# Mutating a minibinder against a GNAT acetyltransferase

The target was a GNAT-family acetyltransferase from Flavobacteriaceae. Its site combined an N-terminal beta strand, offering backbone hydrogen bonds, with a neighboring helix bearing hydrophobic and charged side chains.

Target sequence: MYTVKEISSAEAQAVRHPVLREGKPLESAIFPDDDLKDTFHVGVIYKGKPVGTVTLIKKNNENFSAENQYQLRGMAVLQAQQKKGLGALMVKKAEALLLERGGAFIWLNAREVAVLFYEKMRYEIYGDSFVVPGIGLHYLMKKSL

Starting 67-residue minibinder: MKFELFIFDKKTNELHYEEFDSIKEIEEFLKEFFGKDIPVDEEQVKRYSFKFDHNGRYNVEVKVKKQ

Here is the predicted structure of the unmutated complex.
Amino acid sequence: MYTVKEISSAEAQAVRHPVLREGKPLESAIFPDDDLKDTFHVGVIYKGKPVGTVTLIKKNNENFSAENQYQLRGMAVLQAQQKKGLGALMVKKAEALLLERGGAFIWLNAREVAVLFYEKMRYEIYGDSFVVPGIGLHYLMKKSL
Amino acid sequence: MKFELFIFDKKTNELHYEEFDSIKEIEEFLKEFFGKDIPVDEEQVKRYSFKFDHNGRYNVEVKVKKQ
Repeated sequence: MYTVKEISSAEAQAVRHPVLREGKPLESAIFPDDDLKDTFHVGVIYKGKPVGTVTLIKKNNENFSAENQYQLRGMAVLQAQQKKGLGALMVKKAEALLLERGGAFIWLNAREVAVLFYEKMRYEIYGDSFVVPGIGLHYLMKKSL
Repeated sequence: MKFELFIFDKKTNELHYEEFDSIKEIEEFLKEFFGKDIPVDEEQVKRYSFKFDHNGRYNVEVKVKKQ
């Protein structure tokens, strides 16, 4: 049974490393903002271990004038649990938690392959695509809650 | 055809999730989880969803998994 809940930064980092930073130092899975007061992490626990994560950071994007903006970062699901809809459950949980905390707006930089996933979650592309050096084509996406 | 079970625990603010191949398997799971026989209306699940509250603590939903 999968459990979707708020998790610690350490639990988030434990999923990020094998999925997003494989072969790199463990420290590369730490985001500078992981332990800020308004930052929170949502994860999926399976058999007592984190298997999915996403992070919400209170941060303005200069393209938007909305109040109480949060950046969504670090979406990751362990390979064995991928394609089970767990990413959508985490995003929905994160949105619910954000609403409880007075958040109103989420933005993110999606890799091209993830655009359809976020569009199904009612996120919208803003502006033109851009390249992140060493990673590839990305889109700025947004959603008002 | 797959079915989804959602159990939201209002006390802990946690969402429990599992997939099943049949309503019977869901009823067996709910019996183990809550300690009671809780019938699940398969026709309501197939039409829309089947929802109930358990003990004022758990919001439960059963529905067909869509692609």

All structures and binding effects described here were computed, not measured. In the starting model, the binder's second strand paired with the target's strand, with Leu15 and Tyr17 making backbone hydrogen bonds to target Val4 and Tyr2. Each round mutated the best design so far, called the reference, and was compared with it. Residues belong to the binder unless labeled as the target's.

1. F6M+E14G+L15Q+E18W replaced Glu14, salt-bridged to target Lys5, and Leu15, resting on target Val4, along with the peripheral Phe6 and Glu18. The calculation strongly disfavored it. No reliable pose emerged, perhaps because glycine removed a charge and loosened the strand while glutamine made a hydrophobic contact polar.

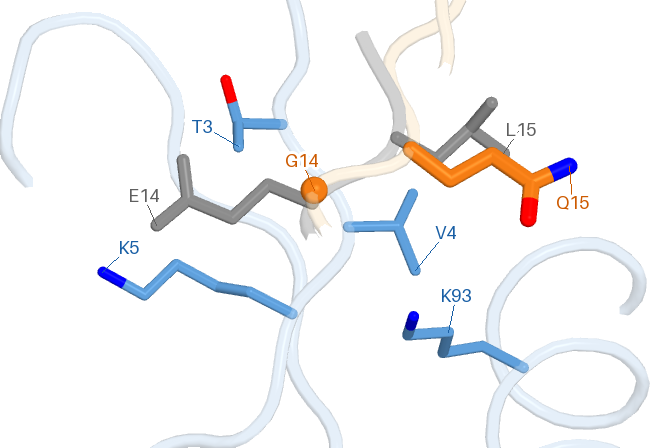
E14G+L15Q overlaid on the reference pose, with old side chains gray, new ones orange, and target Thr3, Val4, Lys5 and Lys93 blue. Dashes in these pictures mark polar contacts in a single prediction; a bond that most other predictions lack is treated as absent in the text.

2. F6Y+E14R+L15A+E18Q changed the same positions, including the partners of target Val4 and Lys5. It was expected to be a much weaker binder and could not be placed confidently. Arginine may have repelled the lysine, and alanine offered little to cover the valine.

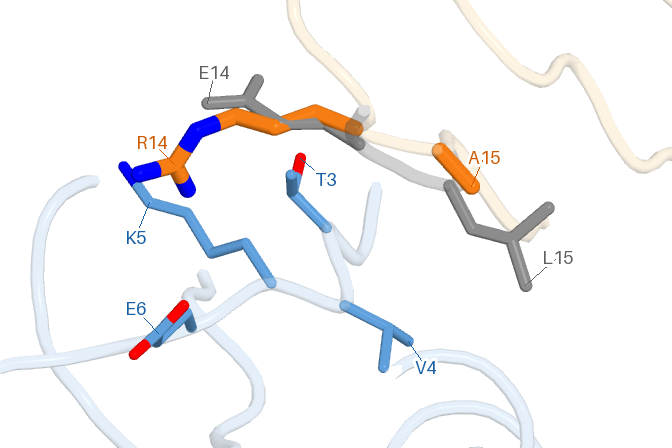
E14R+L15A on the reference pose, beside target Thr3, Val4 and Lys5.

3. L15V+H16Y shortened the leucine on target Val4 and replaced His16, which touched target Met1 and hydrogen-bonded to target Thr3. The pair was expected to hurt badly. The pose became uncertain; valine possibly lacked reach, or tyrosine could not reproduce the histidine's bond.

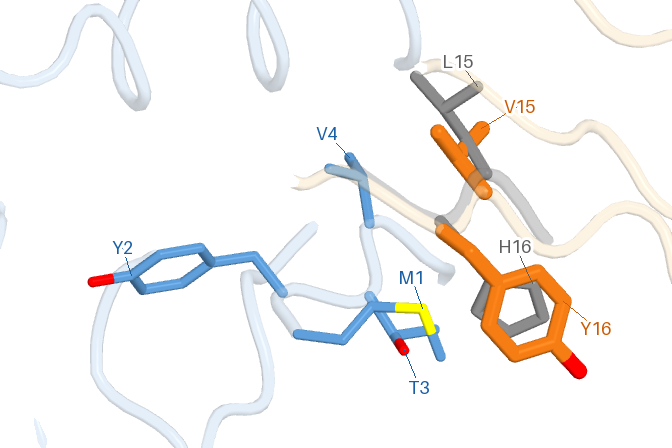
L15V+H16Y on the reference pose, along target Met1 through Val4.

4. H16L+Y17L removed that histidine and the Tyr17 ring, which lay against target Tyr2 and Leu89. This was heavily disfavored by the calculation, which found no dependable complex. Leucine has neither a polar group nor a broad ring, and either loss might have mattered.

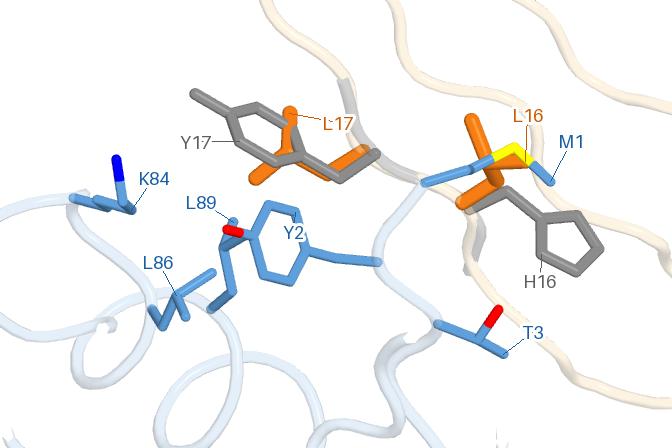
H16L+Y17L on the reference pose, near target Tyr2, Thr3 and Leu89.

5. F6L+E14W+L15W+Y17R altered Phe6, which grazed target Leu89, and the main partners of target Lys5, Val4 and Tyr2. A far weaker binder was expected. With no trustworthy pose, crowding by the tryptophans and a charge beside target leucines remained plausible explanations.

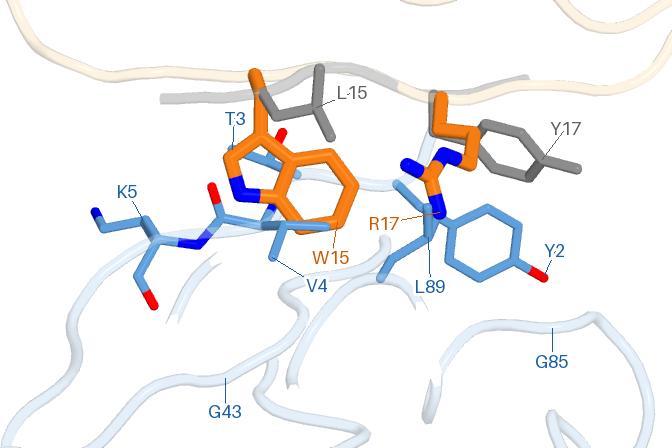
L15W+Y17R on the reference pose, facing target Tyr2, Val4 and Leu89.

6. Y17Q+F29A+N55G+N59D took Tyr17's ring off target Tyr2 and Leu89 and Phe29's off target Met1; neither asparagine had a steady contact. The calculation disfavored the set by a wide margin. It gave no clear placement, conceivably because too much hydrophobic surface was gone.

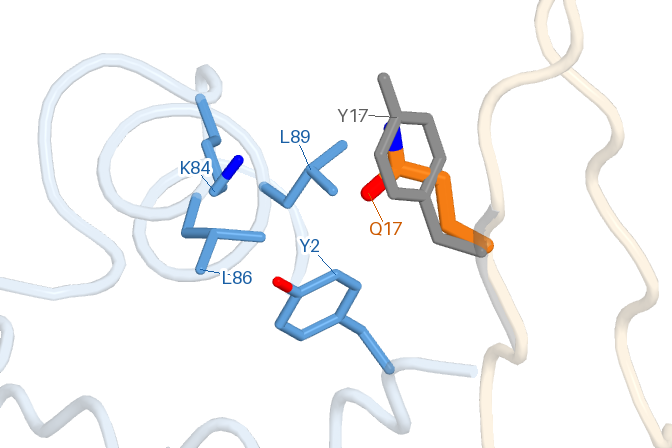
Y17Q on the reference pose, among target Tyr2, Leu86 and Leu89.

7. E18N+E19Q+D37S+Y48N neutralized Glu18, which brushed target Met1 and Tyr2, and Glu19, which brushed target Lys84, and changed two noncontacting loop residues. It was expected to be a stronger binder and became the reference. Gln19 hydrogen-bonded to the backbone of target Lys84, and Tyr17 gained contact with target Leu86. An amide can donate a hydrogen bond where a carboxylate cannot, a possible explanation, though no mutation was isolated.

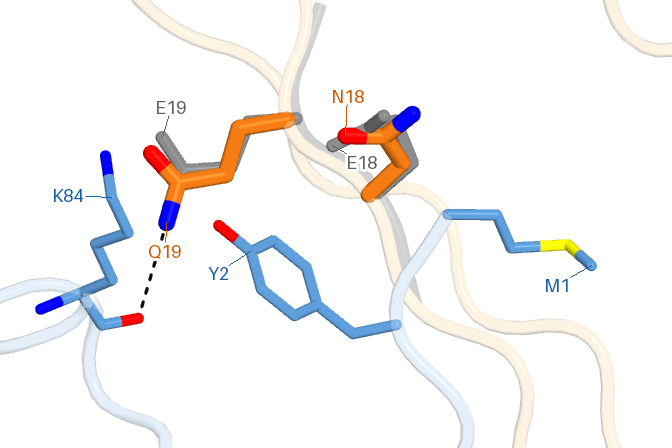
E18N+E19Q with target Met1, Tyr2 and Lys84.

8. F6Y+E14I+L15M+Y17L changed peripheral Phe6, the partners of target Lys5 and Val4, and the ring spanning target Tyr2, Leu86 and Leu89. These mutations were expected to hurt greatly. No convincing complex formed in the model, suggesting that hydrophobicity alone could not replace matched charge and shape.

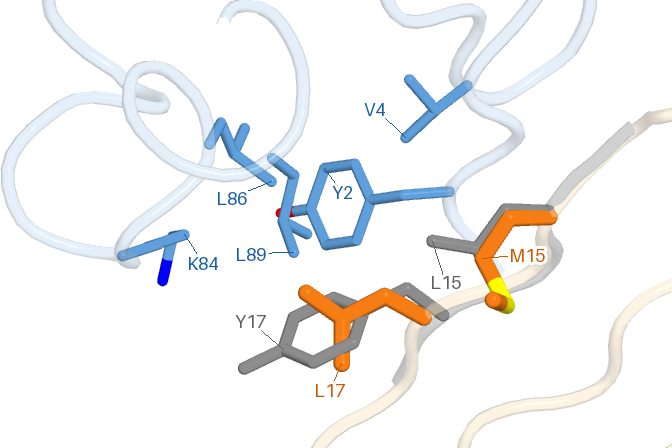
L15M+Y17L on the reference pose, near target Val4, Leu86 and Leu89.

9. N13G+E14Q+Y17M+N18F replaced Asn13, hydrogen-bonded to target Lys93, together with salt-bridging Glu14, the Tyr17 ring, and Asn18 at the edge of target Met1. The calculation strongly disfavored the result and left its pose unresolved. Losing polar anchors and the ring together may have been too costly.

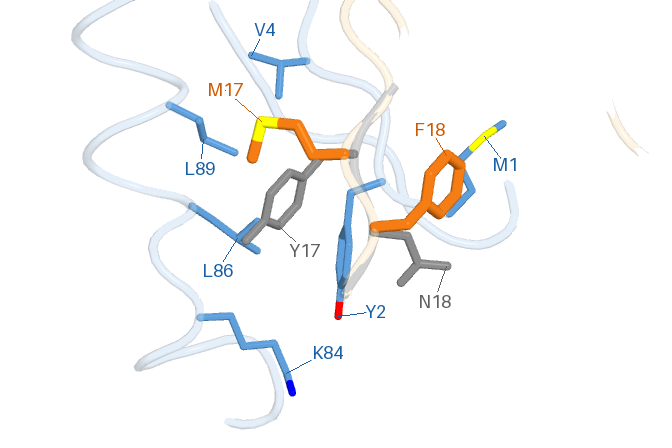
Y17M+N18F on the reference pose, beside target Met1, Tyr2 and Leu86.

10. L15Y+Y17K+F29Y+K65Y altered hydrophobic contacts with target Val4, Leu89 and Met1, plus a loop lysine skimming target Lys83 and Lys84. The variant was expected to be a much weaker binder. Its placement was unreliable; Lys17 probably suited the target's leucines poorly, and Tyr15 may have been too bulky.

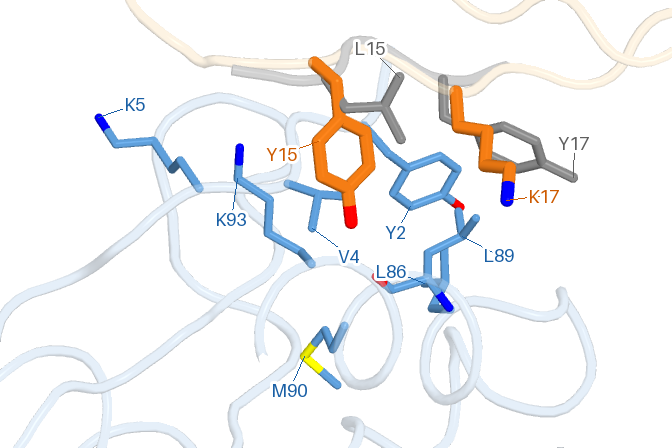
L15Y+Y17K on the reference pose, facing target Val4, Leu86 and Leu89.

11. E14M+L15V+H16Q+Y17F rewrote the stretch running along target Met1 through Lys5. It was expected to hurt severely, and no firm pose was found. Retaining a ring at position 17 was apparently insufficient when the neighboring charge and shapes changed.

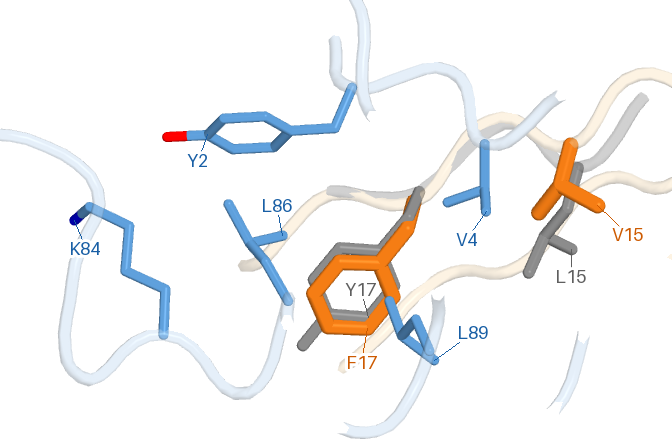
L15V+Y17F on the reference pose, near target Tyr2, Val4 and Leu89.

12. E14D+L15I shortened the acid paired with target Lys5 and moved the branch point of the side chain on target Val4. The calculation strongly disfavored it. Ile15 kept its backbone bond, but the Val4 packing, the salt bridge and Asn13's side-chain bond to target Lys93 disappeared. Reach and shape seemed to matter even within a chemical class.

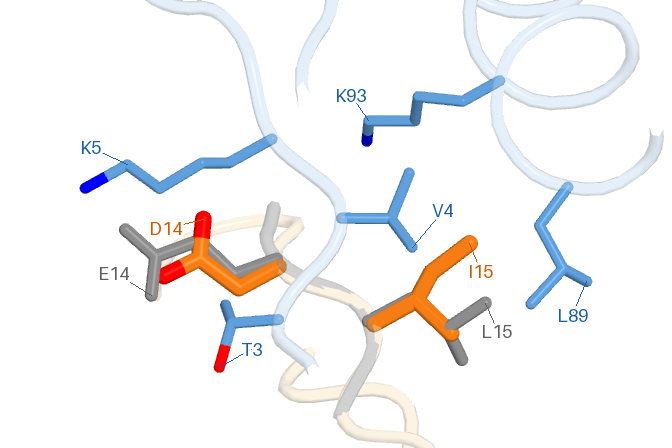
E14D+L15I with target Thr3, Val4, Lys5 and Lys93.

13. F8D+T12K+K36E+D53E replaced first-strand Phe8, which lightly touched target Lys93, and three residues without lasting contacts. The calculation favored this design, making it the reference. None of the new side chains steadily met the target, but Asn13 gained a hydrogen bond to target Glu100. The benefit may have been indirect or electrostatic.

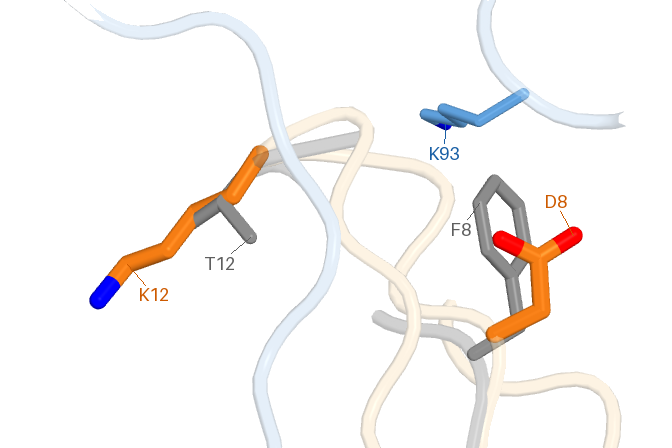
F8D+T12K with target Lys93.

14. N13Q+L15I+Y17A+N18R lengthened Asn13, bonded to target Lys93 and Glu100, and changed the residues facing target Val4, Leu89 and Met1. A much weaker binder was expected. Ala17 kept only its backbone bond, and the links to target Glu100 and the target Lys5 charge vanished. New contacts, including an Asp8 salt bridge to target Lys93, presumably could not offset these losses.

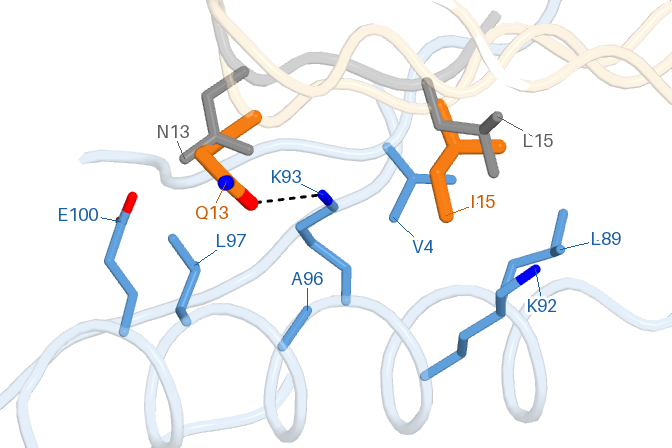
N13Q+L15I with target Val4, Lys93, Leu97 and Glu100.

15. F6Y+N13W+Y17I+N18W exchanged the same asparagine and the ring on target Leu86 and Leu89, plus marginal Phe6 and Asn18. The set was expected to hurt. Trp13 lay against target Ala96, Leu97 and Glu100 without the former hydrogen bonds, Ile17 missed both leucines, and Glu14 lost its salt bridge. Added bulk seemed a poor trade for those interactions.

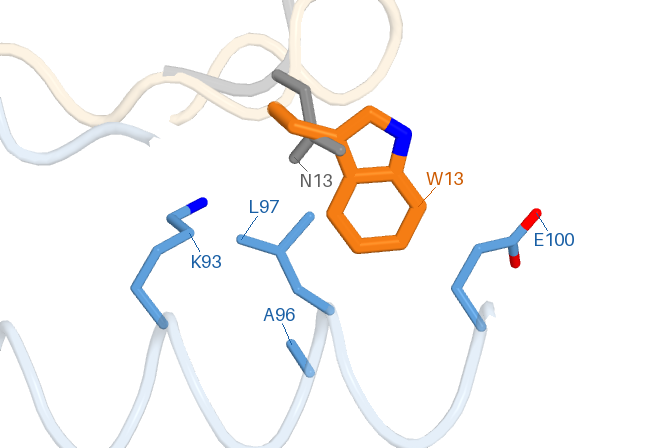
N13W with target Lys93, Ala96, Leu97 and Glu100.

16. F29A+E61K trimmed the helix residue resting on target Met1 and reversed a noncontacting charge in the fourth strand. The pair was expected to help and was carried forward. Target Met1 lost contact with positions 16, 29 and 33 but met Leu5, while target Tyr2 packed against Asn18 instead of Tyr17. Alanine may have let the target's N-terminus resettle, although Lys61 could also have contributed.

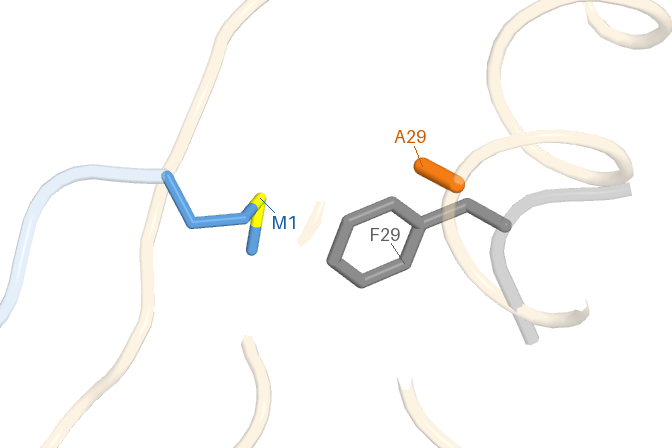
F29A with target Met1.

17. F6Y+E14L+L15I+Y17F changed both rings near target Leu89 and the partners of target Lys5 and Val4. The calculation disfavored it heavily. Tyr6 settled on target Leu89 and Phe17 covered target Tyr2, Leu86 and Leu89, so the missing salt bridge and lost packing on target Val4 were the likelier causes.

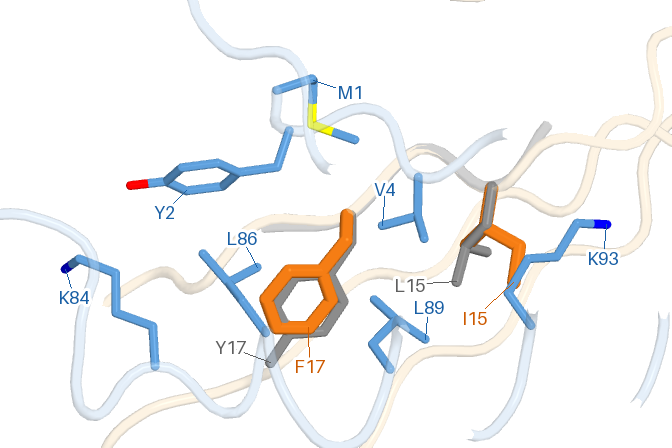
L15I+Y17F with target Tyr2, Val4, Leu86 and Leu89.

18. Q19E+E36K+Q44Y+V60T replaced the amide bonded to target Lys84's backbone and three residues off the interface. This was expected to be a weaker binder. Glu19 lost that bond, probably because it could not donate one. Asn13 also lost its backbone bond to target Lys93 and its bond to target Glu100, for unclear reasons.

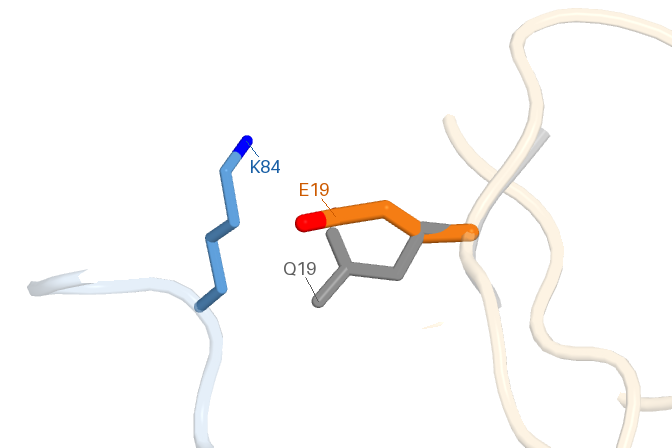
Q19E with target Lys84.

19. F6L+N18R changed Phe6, at the fringe of target Leu89, and Asn18, nestled against target Met1 and Tyr2. The calculation disfavored the pair. Leu6 stayed marginal and Arg18 retained only the methionine contact. Arginine may have fitted poorly, or leucine may have disturbed the binder's own packing.

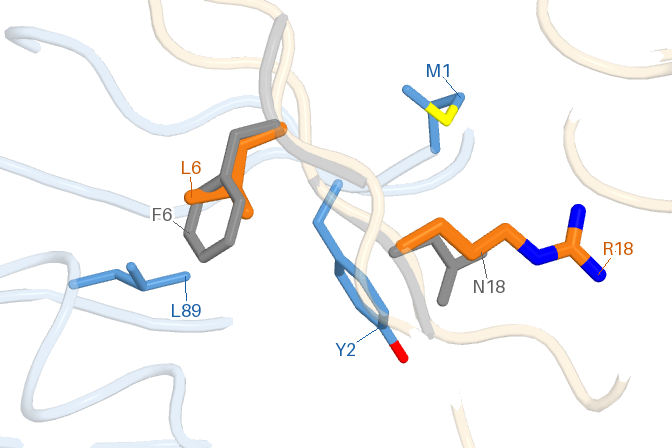
F6L+N18R with target Met1, Tyr2 and Leu89.

The best design came from round 16 and also carried the mutations of rounds 7 and 13. It was expected to be a much stronger binder than the start, with a confidently predicted interface.

Final sequence: MKFELFIDDKKKNELHYNQFDSIKEIEEALKEFFGESIPVDEEQVKRNSFKFEHNGRYNVKVKVKKQ

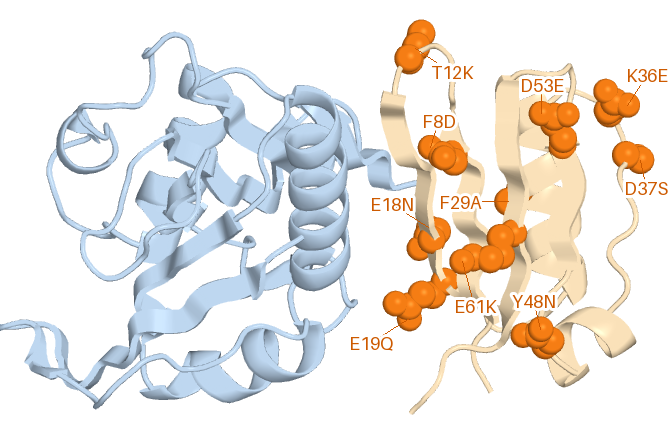
The final complex, with the target pale blue, the binder pale orange and side chains differing from the start as orange spheres.

For this target, the predictions favored a binder strand paired with target Tyr2 and Val4, with positions 13 through 19 carrying the interface. They preferred asparagine at 13 for target Lys93 and Glu100, glutamate at 14 to reach target Lys5, leucine at 15 on target Val4, histidine at 16 for target Thr3, and tyrosine at 17 over target Leu86 and Leu89. Neutral amides suited 18 and 19, while Leu5 and Ile7 cradled target Met1 in a design with alanine at 29.

The calculation disfavored every variant that altered positions 13 through 17, although mutations always came in groups, leaving individual costs uncertain. It argued against shortening or removing the acid at 14, beta-branching at 15, dropping the ring at 17, and placing bulky residues at 18 or an acid at 19. The predicted gains all came from changes outside an intact central stretch.